The target is a phage protein, or possibly one domain of it, with this sequence: MTKFSLIPNPTFSATASIPRAGAEDGKLTFTFRHKTLEELRAMDERLQKAAEGKKAIVEPQADYLMEIVEGWALPDEFTRDNVIVLLQNYPRAFDSIGLAYTKELMGMREKN

The site is a largely helical surface that mixes hydrophobic and charged side chains. The binder is an antibody Fv, which starts as: VH: QITLKESGPTLVKPTQTLTLTCTFSGFSIDDPGQESSWIRQPPGKALEWLASIHFLSFKEYNPSLKSRLTVTKDTSKNQVVLTMTNMDPVDTATYYCAREVDGYFDYWGQGTLVTVSS VL: DIQMTQSPSSLSTSVGDRVTITCRASQDIDDDLAWYQQKPGKAPKLLIYDATTLFSGVASRFSGSGSGTDFTFTISSLQPEDVATYFCQQYDSTPFTFGQGTKLEIK

Here is the predicted structure of the unmutated complex.
Amino acid sequence: MTKFSLIPNPTFSATASIPRAGAEDGKLTFTFRHKTLEELRAMDERLQKAAEGKKAIVEPQADYLMEIVEGWALPDEFTRDNVIVLLQNYPRAFDSIGLAYTKELMGMREKN
Amino acid sequence: QITLKESGPTLVKPTQTLTLTCTFSGFSIDDPGQESSWIRQPPGKALEWLASIHFLSFKEYNPSLKSRLTVTKDTSKNQVVLTMTNMDPVDTATYYCAREVDGYFDYWGQGTLVTVSS
Amino acid sequence: DIQMTQSPSSLSTSVGDRVTITCRASQDIDDDLAWYQQKPGKAPKLLIYDATTLFSGVASRFSGSGSGTDFTFTISSLQPEDVATYFCQQYDSTPFTFGQGTKLEIK
């Protein structure tokens, strides 16, 4: 049993449900980095500024994911380039991954 | 003290894009745990959830409308914006913004009726 | 998508009467159910969440019960200001879905 500690484990796992065209959602498990709420608010603000006025925001989104994700349960290597491939092929993936992250981080009730 | 107010056009033509803004008062849309949602109600019909946006800007969309919807936020103005493309007369409804807690909606705006007609 | 079926679709009753409205989910939603009141021309107001928990400031004559698929909303003694349409809503999974509503009238 792990004792409660003021400083949490540096990582945790959660599974995202990623919408796919013409198919049921794809399940993809990520290893996420723990971040404080203050860090997450600052990261969100940077993302909003980087994306301001742009229609295609895949690169700022990939940068955000590289900060909160350590790895994924795919045979492909976890790299910035491969994250961009994921986001280009699955337009809703960024939000699905972010929701899985925050749901686990904040202990929000799981929704099917 | 918490109030939400929808603003935007009340009449749009078929194929046009609708943009609605929700202005939030009494709390910040960036407060930890805050979520904001858009719900619509066609005249005489059931409410339909459209989209939600998390305080960290993560989004979730009703799958039946996912290709037509975009929700964003502007933290400096305490506003959330809904964009819905390719409007059709069947999209005529009262559009509400609401504060979302774990999937239910505790505070609602007064709503704005959007009519889609040529 | 989870379908929410309310009954009855309308109800006419007297001040002081007990009112019962039911809501059925097409699959198990645990206790992830809310009840709303909507008066003509107004936005919905939250009354009950998590199937049984009264929202802050809501009168104690309102109550909810049930879990799984079958849920009941009750007004113990109908007051004139309770004339409205009542909706259930599930939030077990997205898309969040609403019942068609029950229109409550006096007499």

I mark binder residues HC or LC, for heavy or light chain, and number sequentially along each chain; residues without a prefix are the target's. Every structure here is predicted, and every effect comes from comparing modelled interfaces, with nothing measured.

At the outset CDR-H2 makes most of the contacts. HC Phe58 lies against Tyr64, Phe94, Gly98, Leu99 and Thr102, HC Leu56 meets Leu40, and HC Ser57 hydrogen-bonds to Asp44 and Gln48. From CDR-H1, HC Pro32 rests on Leu37. Each mutant is compared with its parent, the best design up to that point.

The first mutant has tryptophan in place of LC Asp31, and is predicted to associate with the target about as readily as the parent. This CDR-L1 aspartate has no stable partner, and the indole only grazes Asn112, apparently burying too little to matter. The aspartate stays.

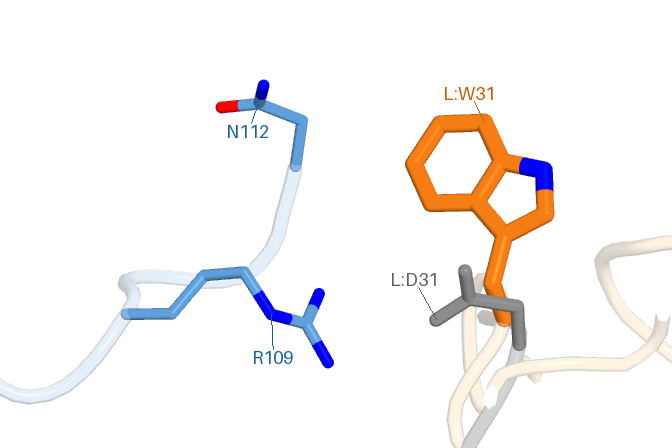
Tryptophan (orange) in place of LC Asp31 (gray), with the target's Arg109 and Asn112 in blue. Dashes in these pictures mark polar contacts in a single prediction; the text follows the consensus of the predictions, so the two can differ.

The binder bearing tryptophan in place of HC Phe55 outperforms the parent in the prediction. The phenylalanine, in CDR-H2, only brushes Leu37, Asp44 and Met106, whereas the tryptophan settles against Leu37, presumably because the larger ring spans the gap. A salt bridge also appears between LC Asp31 and Lys111. This mutant becomes the parent.

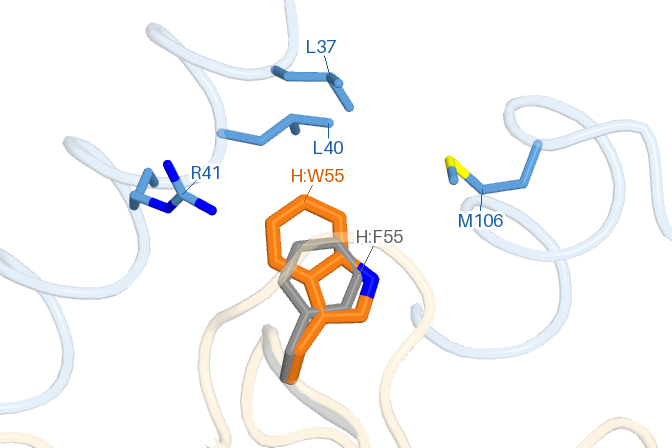
Tryptophan in place of HC Phe55, with Leu37, Leu40, Arg41 and Met106.

With serine in place of HC Asp30 and tyrosine in place of HC Phe58, predicted binding moves upward. The serine keeps the backbone hydrogen bond to Arg41 while removing a negative charge close to Asp44. The tyrosine preserves the ring's packing and adds a hydrogen bond to Tyr64. Elsewhere, HC Ser57 regains its bond to Gln48, and the LC Asp31 salt bridge lapses. Either replacement could account for the gain, and both are carried forward.

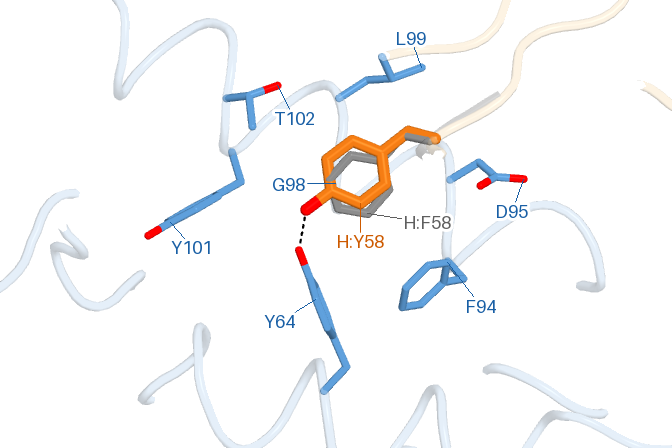
Tyrosine in place of HC Phe58, with Tyr64, Phe94, Gly98, Leu99 and Thr102.

Glutamate in place of LC Asp32 leaves the binder, as modelled, neither more nor less potent. Neither acid holds a lasting contact from this CDR-L1 position, so the extra methylene seems to buy nothing. The parent is unchanged.

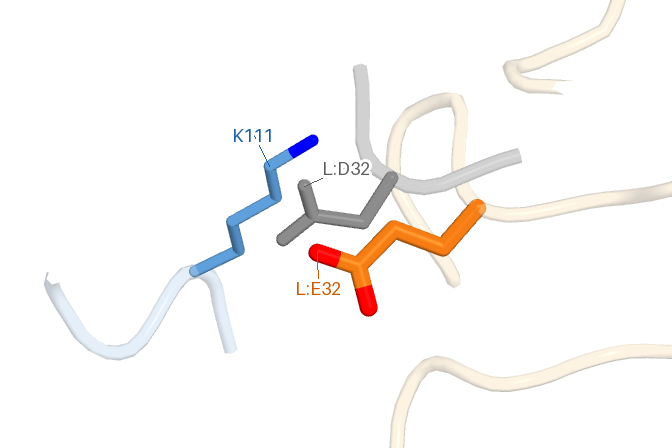
Glutamate in place of LC Asp32, with Lys111.

For the mutant with glutamate in place of HC Pro32 and serine in place of HC Tyr58, the predicted affinity declines. The glutamate hardly reaches Leu37, and the serine retains only Thr102 of the ring's partners. HC His54 also lets go of Thr102, and HC Trp55 of Leu37. New hydrogen bonds form from HC Tyr61 to Asp95 and, through backbone, from HC Leu69 to Arg92 and HC Thr75 to Gln48, but they apparently cannot repay the lost packing. Neither replacement is kept.

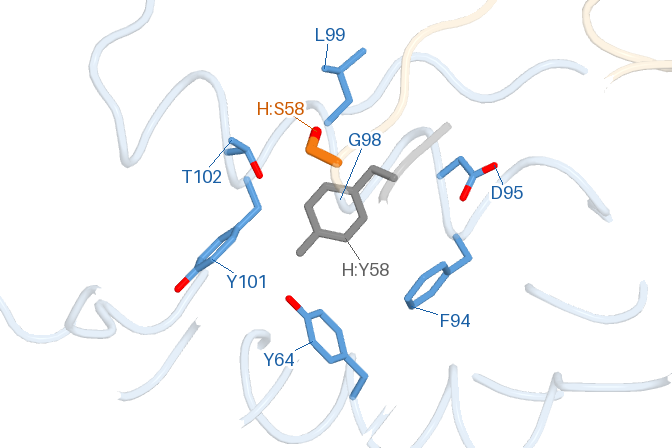
Serine in place of HC Tyr58, with Tyr64, Phe94, Gly98, Leu99 and Thr102.

A mutant combining glutamine in place of HC Glu60 with tyrosine in place of LC Phe96 is expected to associate more readily than the parent. The contacts do not explain why: glutamine lies on Leu99 as glutamate does, and neither CDR-L3 ring engages the target. A neutral amide may be easier to hold against a leucine, but the two effects cannot be separated. Both pass into the new parent.

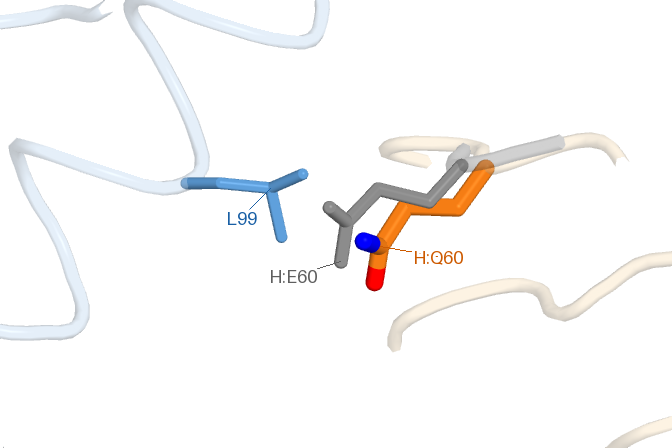
Glutamine in place of HC Glu60, with Leu99.

The binder bearing tyrosines in place of LC Asp31 and LC Asp92 is predicted to perform like the parent. LC Tyr31 finds no partner. In CDR-L3, LC Tyr92 keeps the aspartate's contact with Asn112, bonds to that residue's backbone and also leans on Lys111. The added contacts bring no evident benefit, and both aspartates remain.

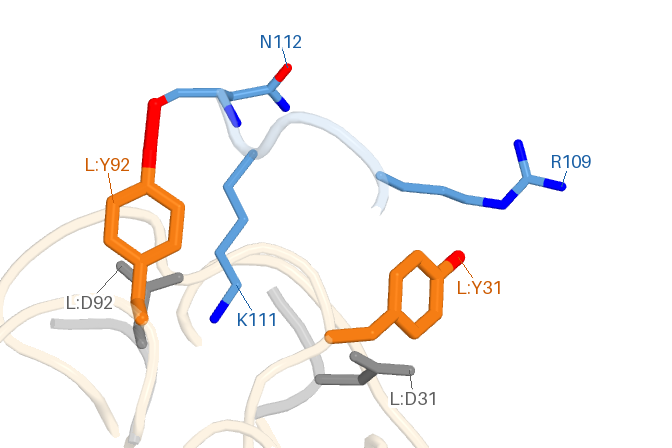
Tyrosines in place of LC Asp31 and LC Asp92, with Arg109, Lys111 and Asn112.

Phenylalanine in place of HC Tyr61 moves computed binding in neither direction. Both rings merely skim Arg92 from the end of CDR-H2, which suggests that the hydroxyl contributes little. HC Lys66 picks up packing with Arg92, and LC Asp50 a salt bridge to Lys111, to no clear effect. The tyrosine is retained.

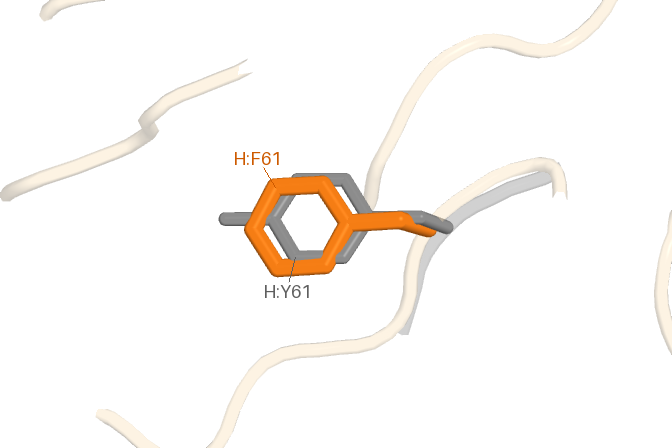
Phenylalanine in place of HC Tyr61, with no target residue near enough to draw.

Serine in place of HC Pro32 renders the binder less potent in the prediction. The proline ring sits against Leu37, while serine makes only glancing contact with Leu37, Arg41 and Met106. A small polar side chain is probably a poor match for the leucine, and the loop may also lose rigidity. The proline stays.

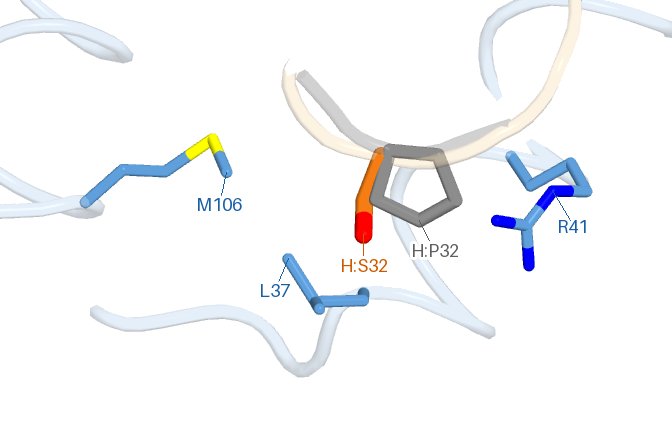
Serine in place of HC Pro32, with Leu37, Arg41 and Met106.

For the mutant with glutamine in place of HC Pro32 and proline in place of LC Asp28, the modelled affinity falls steeply. Contacts alone do not account for this, since the glutamine reaches both Leu37 and Met106, and LC position 28 is off the interface either way. Removing a proline from CDR-H1 or adding one to CDR-L1 could alter a loop's preferred shape. Both replacements are dropped.

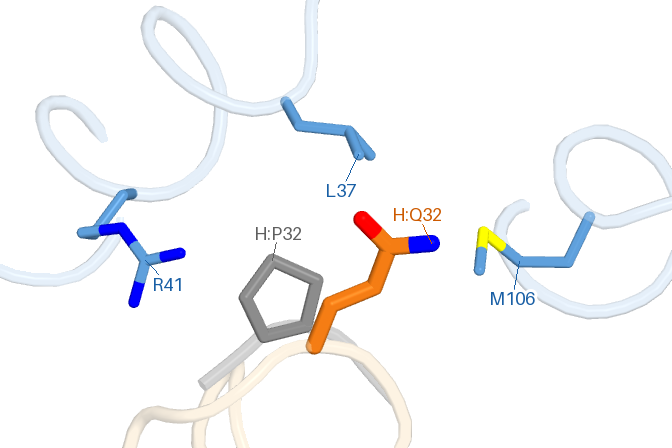
Glutamine in place of HC Pro32, with Leu37, Arg41 and Met106.

With glutamine in place of HC Asp31 and arginine in place of HC Tyr58, the binder is predicted to associate far less readily. In the parent, the aspartate pairs with Arg41 and the tyrosine covers the patch around Tyr64 and Phe94. The mutant cannot be placed reliably on the target, so its contacts are unknown. Giving up a salt bridge and bringing a charge to a mostly nonpolar patch are both plausible costs. The parent stands.

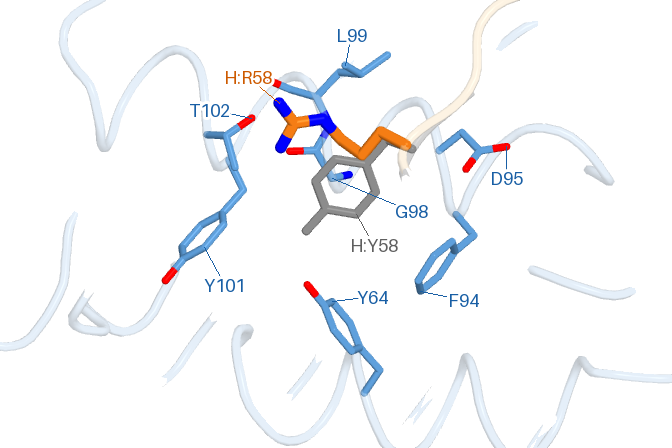
Arginine in place of HC Tyr58, laid onto the parent's pose, with Tyr64, Phe94, Asp95 and Leu99.

The binder bearing valine in place of HC Tyr58 and tryptophan in place of LC Asp31 is predicted to underperform the parent by a wide margin. Again no trustworthy binding mode emerges. The tryptophan is neutral on its own in the starting design, so suspicion falls on the valine, which has neither the ring's broad surface nor its hydroxyl for Tyr64. Neither is kept.

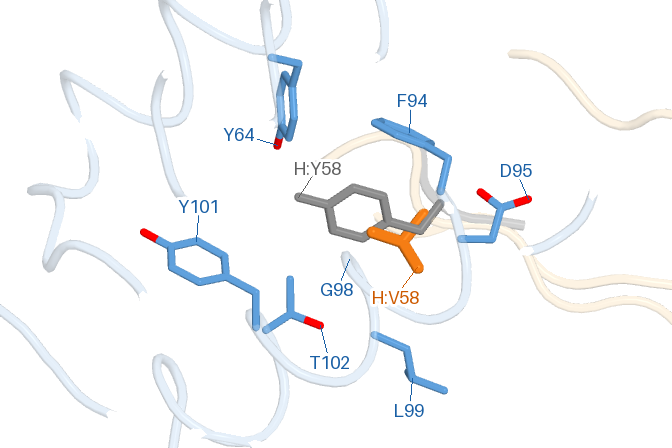
Valine in place of HC Tyr58, with Tyr64, Phe94, Gly98 and Leu99.

Phenylalanine in place of LC Asp32 renders the binder far more potent, as computed. In this parent the aspartate lies against Lys111 and forms a salt bridge with it. The ring instead packs against both Arg109 and Lys111, whose long side chains offer considerable nonpolar surface. Meanwhile HC Asp102, in CDR-H3, takes over the salt bridge, adds a backbone hydrogen bond to Lys111 and contacts Met108. The binder thus seems to gain packing while still satisfying the lysine's charge. This mutant becomes the parent.

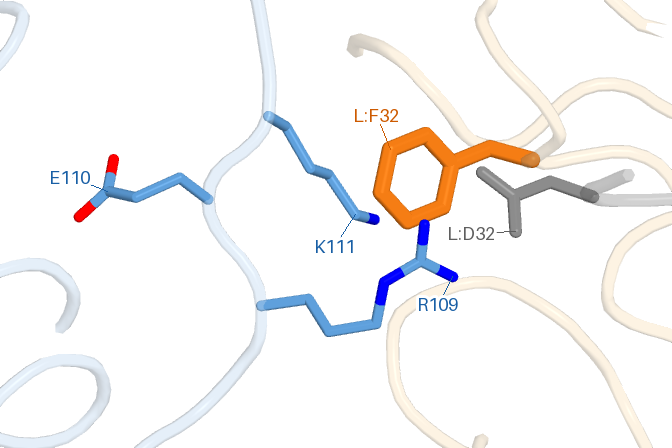
Phenylalanine in place of LC Asp32, with Arg109, Glu110 and Lys111.

Phenylalanine in place of HC Trp55, a return to the starting residue, sends predicted binding sharply downward. The indole rests on Leu37 and Arg41, whereas the smaller ring only grazes Asp44. HC Tyr58 gains contact with Thr102, without making up the difference. Both directions of this exchange suggest that the indole's reach matters, and the tryptophan stays.

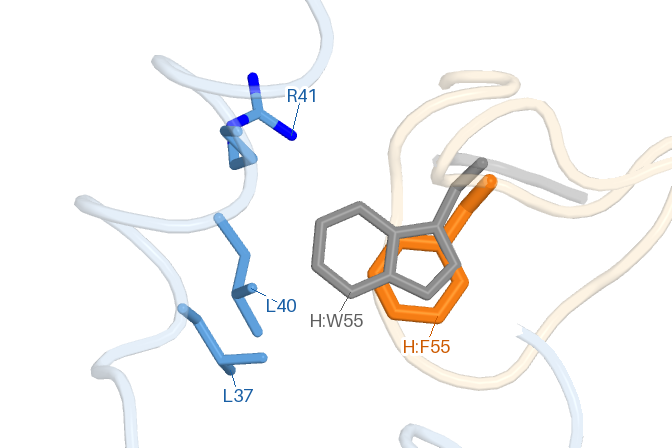
Phenylalanine in place of HC Trp55, with Leu37, Leu40 and Arg41.

For the mutant with glutamine in place of LC Phe32, the expected affinity declines. Packing against Arg109 and Lys111 dwindles to a light touch on the lysine, and HC Asp102 loses its salt bridge. The phenylalanine's benefit therefore seems to depend on the ring itself, beyond simply removing an acid. The parent is retained.

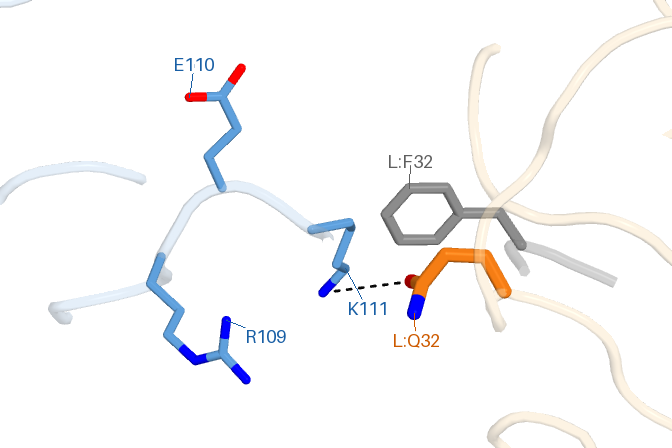
Glutamine in place of LC Phe32, with Arg109, Glu110 and Lys111.

The best design overall carries HC Ser30, HC Trp55, HC Tyr58, HC Gln60, LC Phe32 and LC Tyr96. It is predicted to bind far better than the start, with a confidently modelled interface. Its sequence is: VH: QITLKESGPTLVKPTQTLTLTCTFSGFSISDPGQESSWIRQPPGKALEWLASIHWLSYKQYNPSLKSRLTVTKDTSKNQVVLTMTNMDPVDTATYYCAREVDGYFDYWGQGTLVTVSS VL: DIQMTQSPSSLSTSVGDRVTITCRASQDIDDFLAWYQQKPGKAPKLLIYDATTLFSGVASRFSGSGSGTDFTFTISSLQPEDVATYFCQQYDSTPYTFGQGTKLEIK

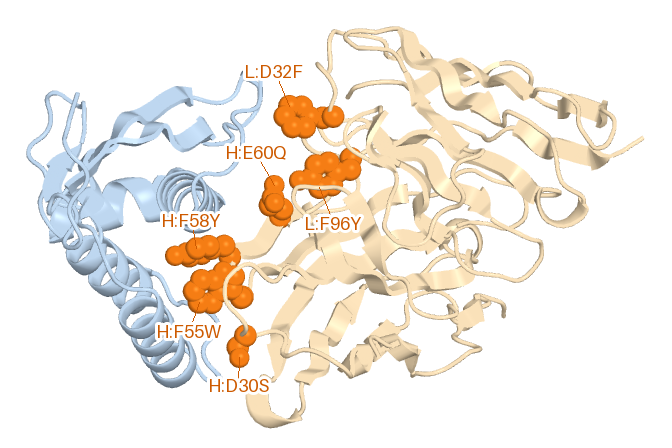
The final complex, with the target pale blue, the binder pale orange and the side chains that differ from the start as orange spheres.

For this target, the predictions favor three aromatic anchors: tryptophan at HC 55 against Leu37 and Arg41, tyrosine at HC 58 on the patch formed by Tyr64, Phe94, Gly98 and Leu99, and phenylalanine at LC 32 against Arg109 and Lys111. They also favor proline at HC 32, next to Leu37. Around these, the preferred design meets the target's polar groups with complementary ones: HC Ser57 and HC Lys73 at Asp44, HC Asp102 at Lys111, and LC Asp31 and LC Asp50 at Arg109. Neutral residues at HC 30 and HC 60 appear suitable, though neither is tested alone.

The replacements to avoid, on these predictions, are a smaller ring at HC 55, polar side chains at HC 32 or LC 32, and probably small or charged ones at HC 58, where the evidence comes from double mutants. Extra aromatic bulk at LC 31 or LC 92 brings no computed gain.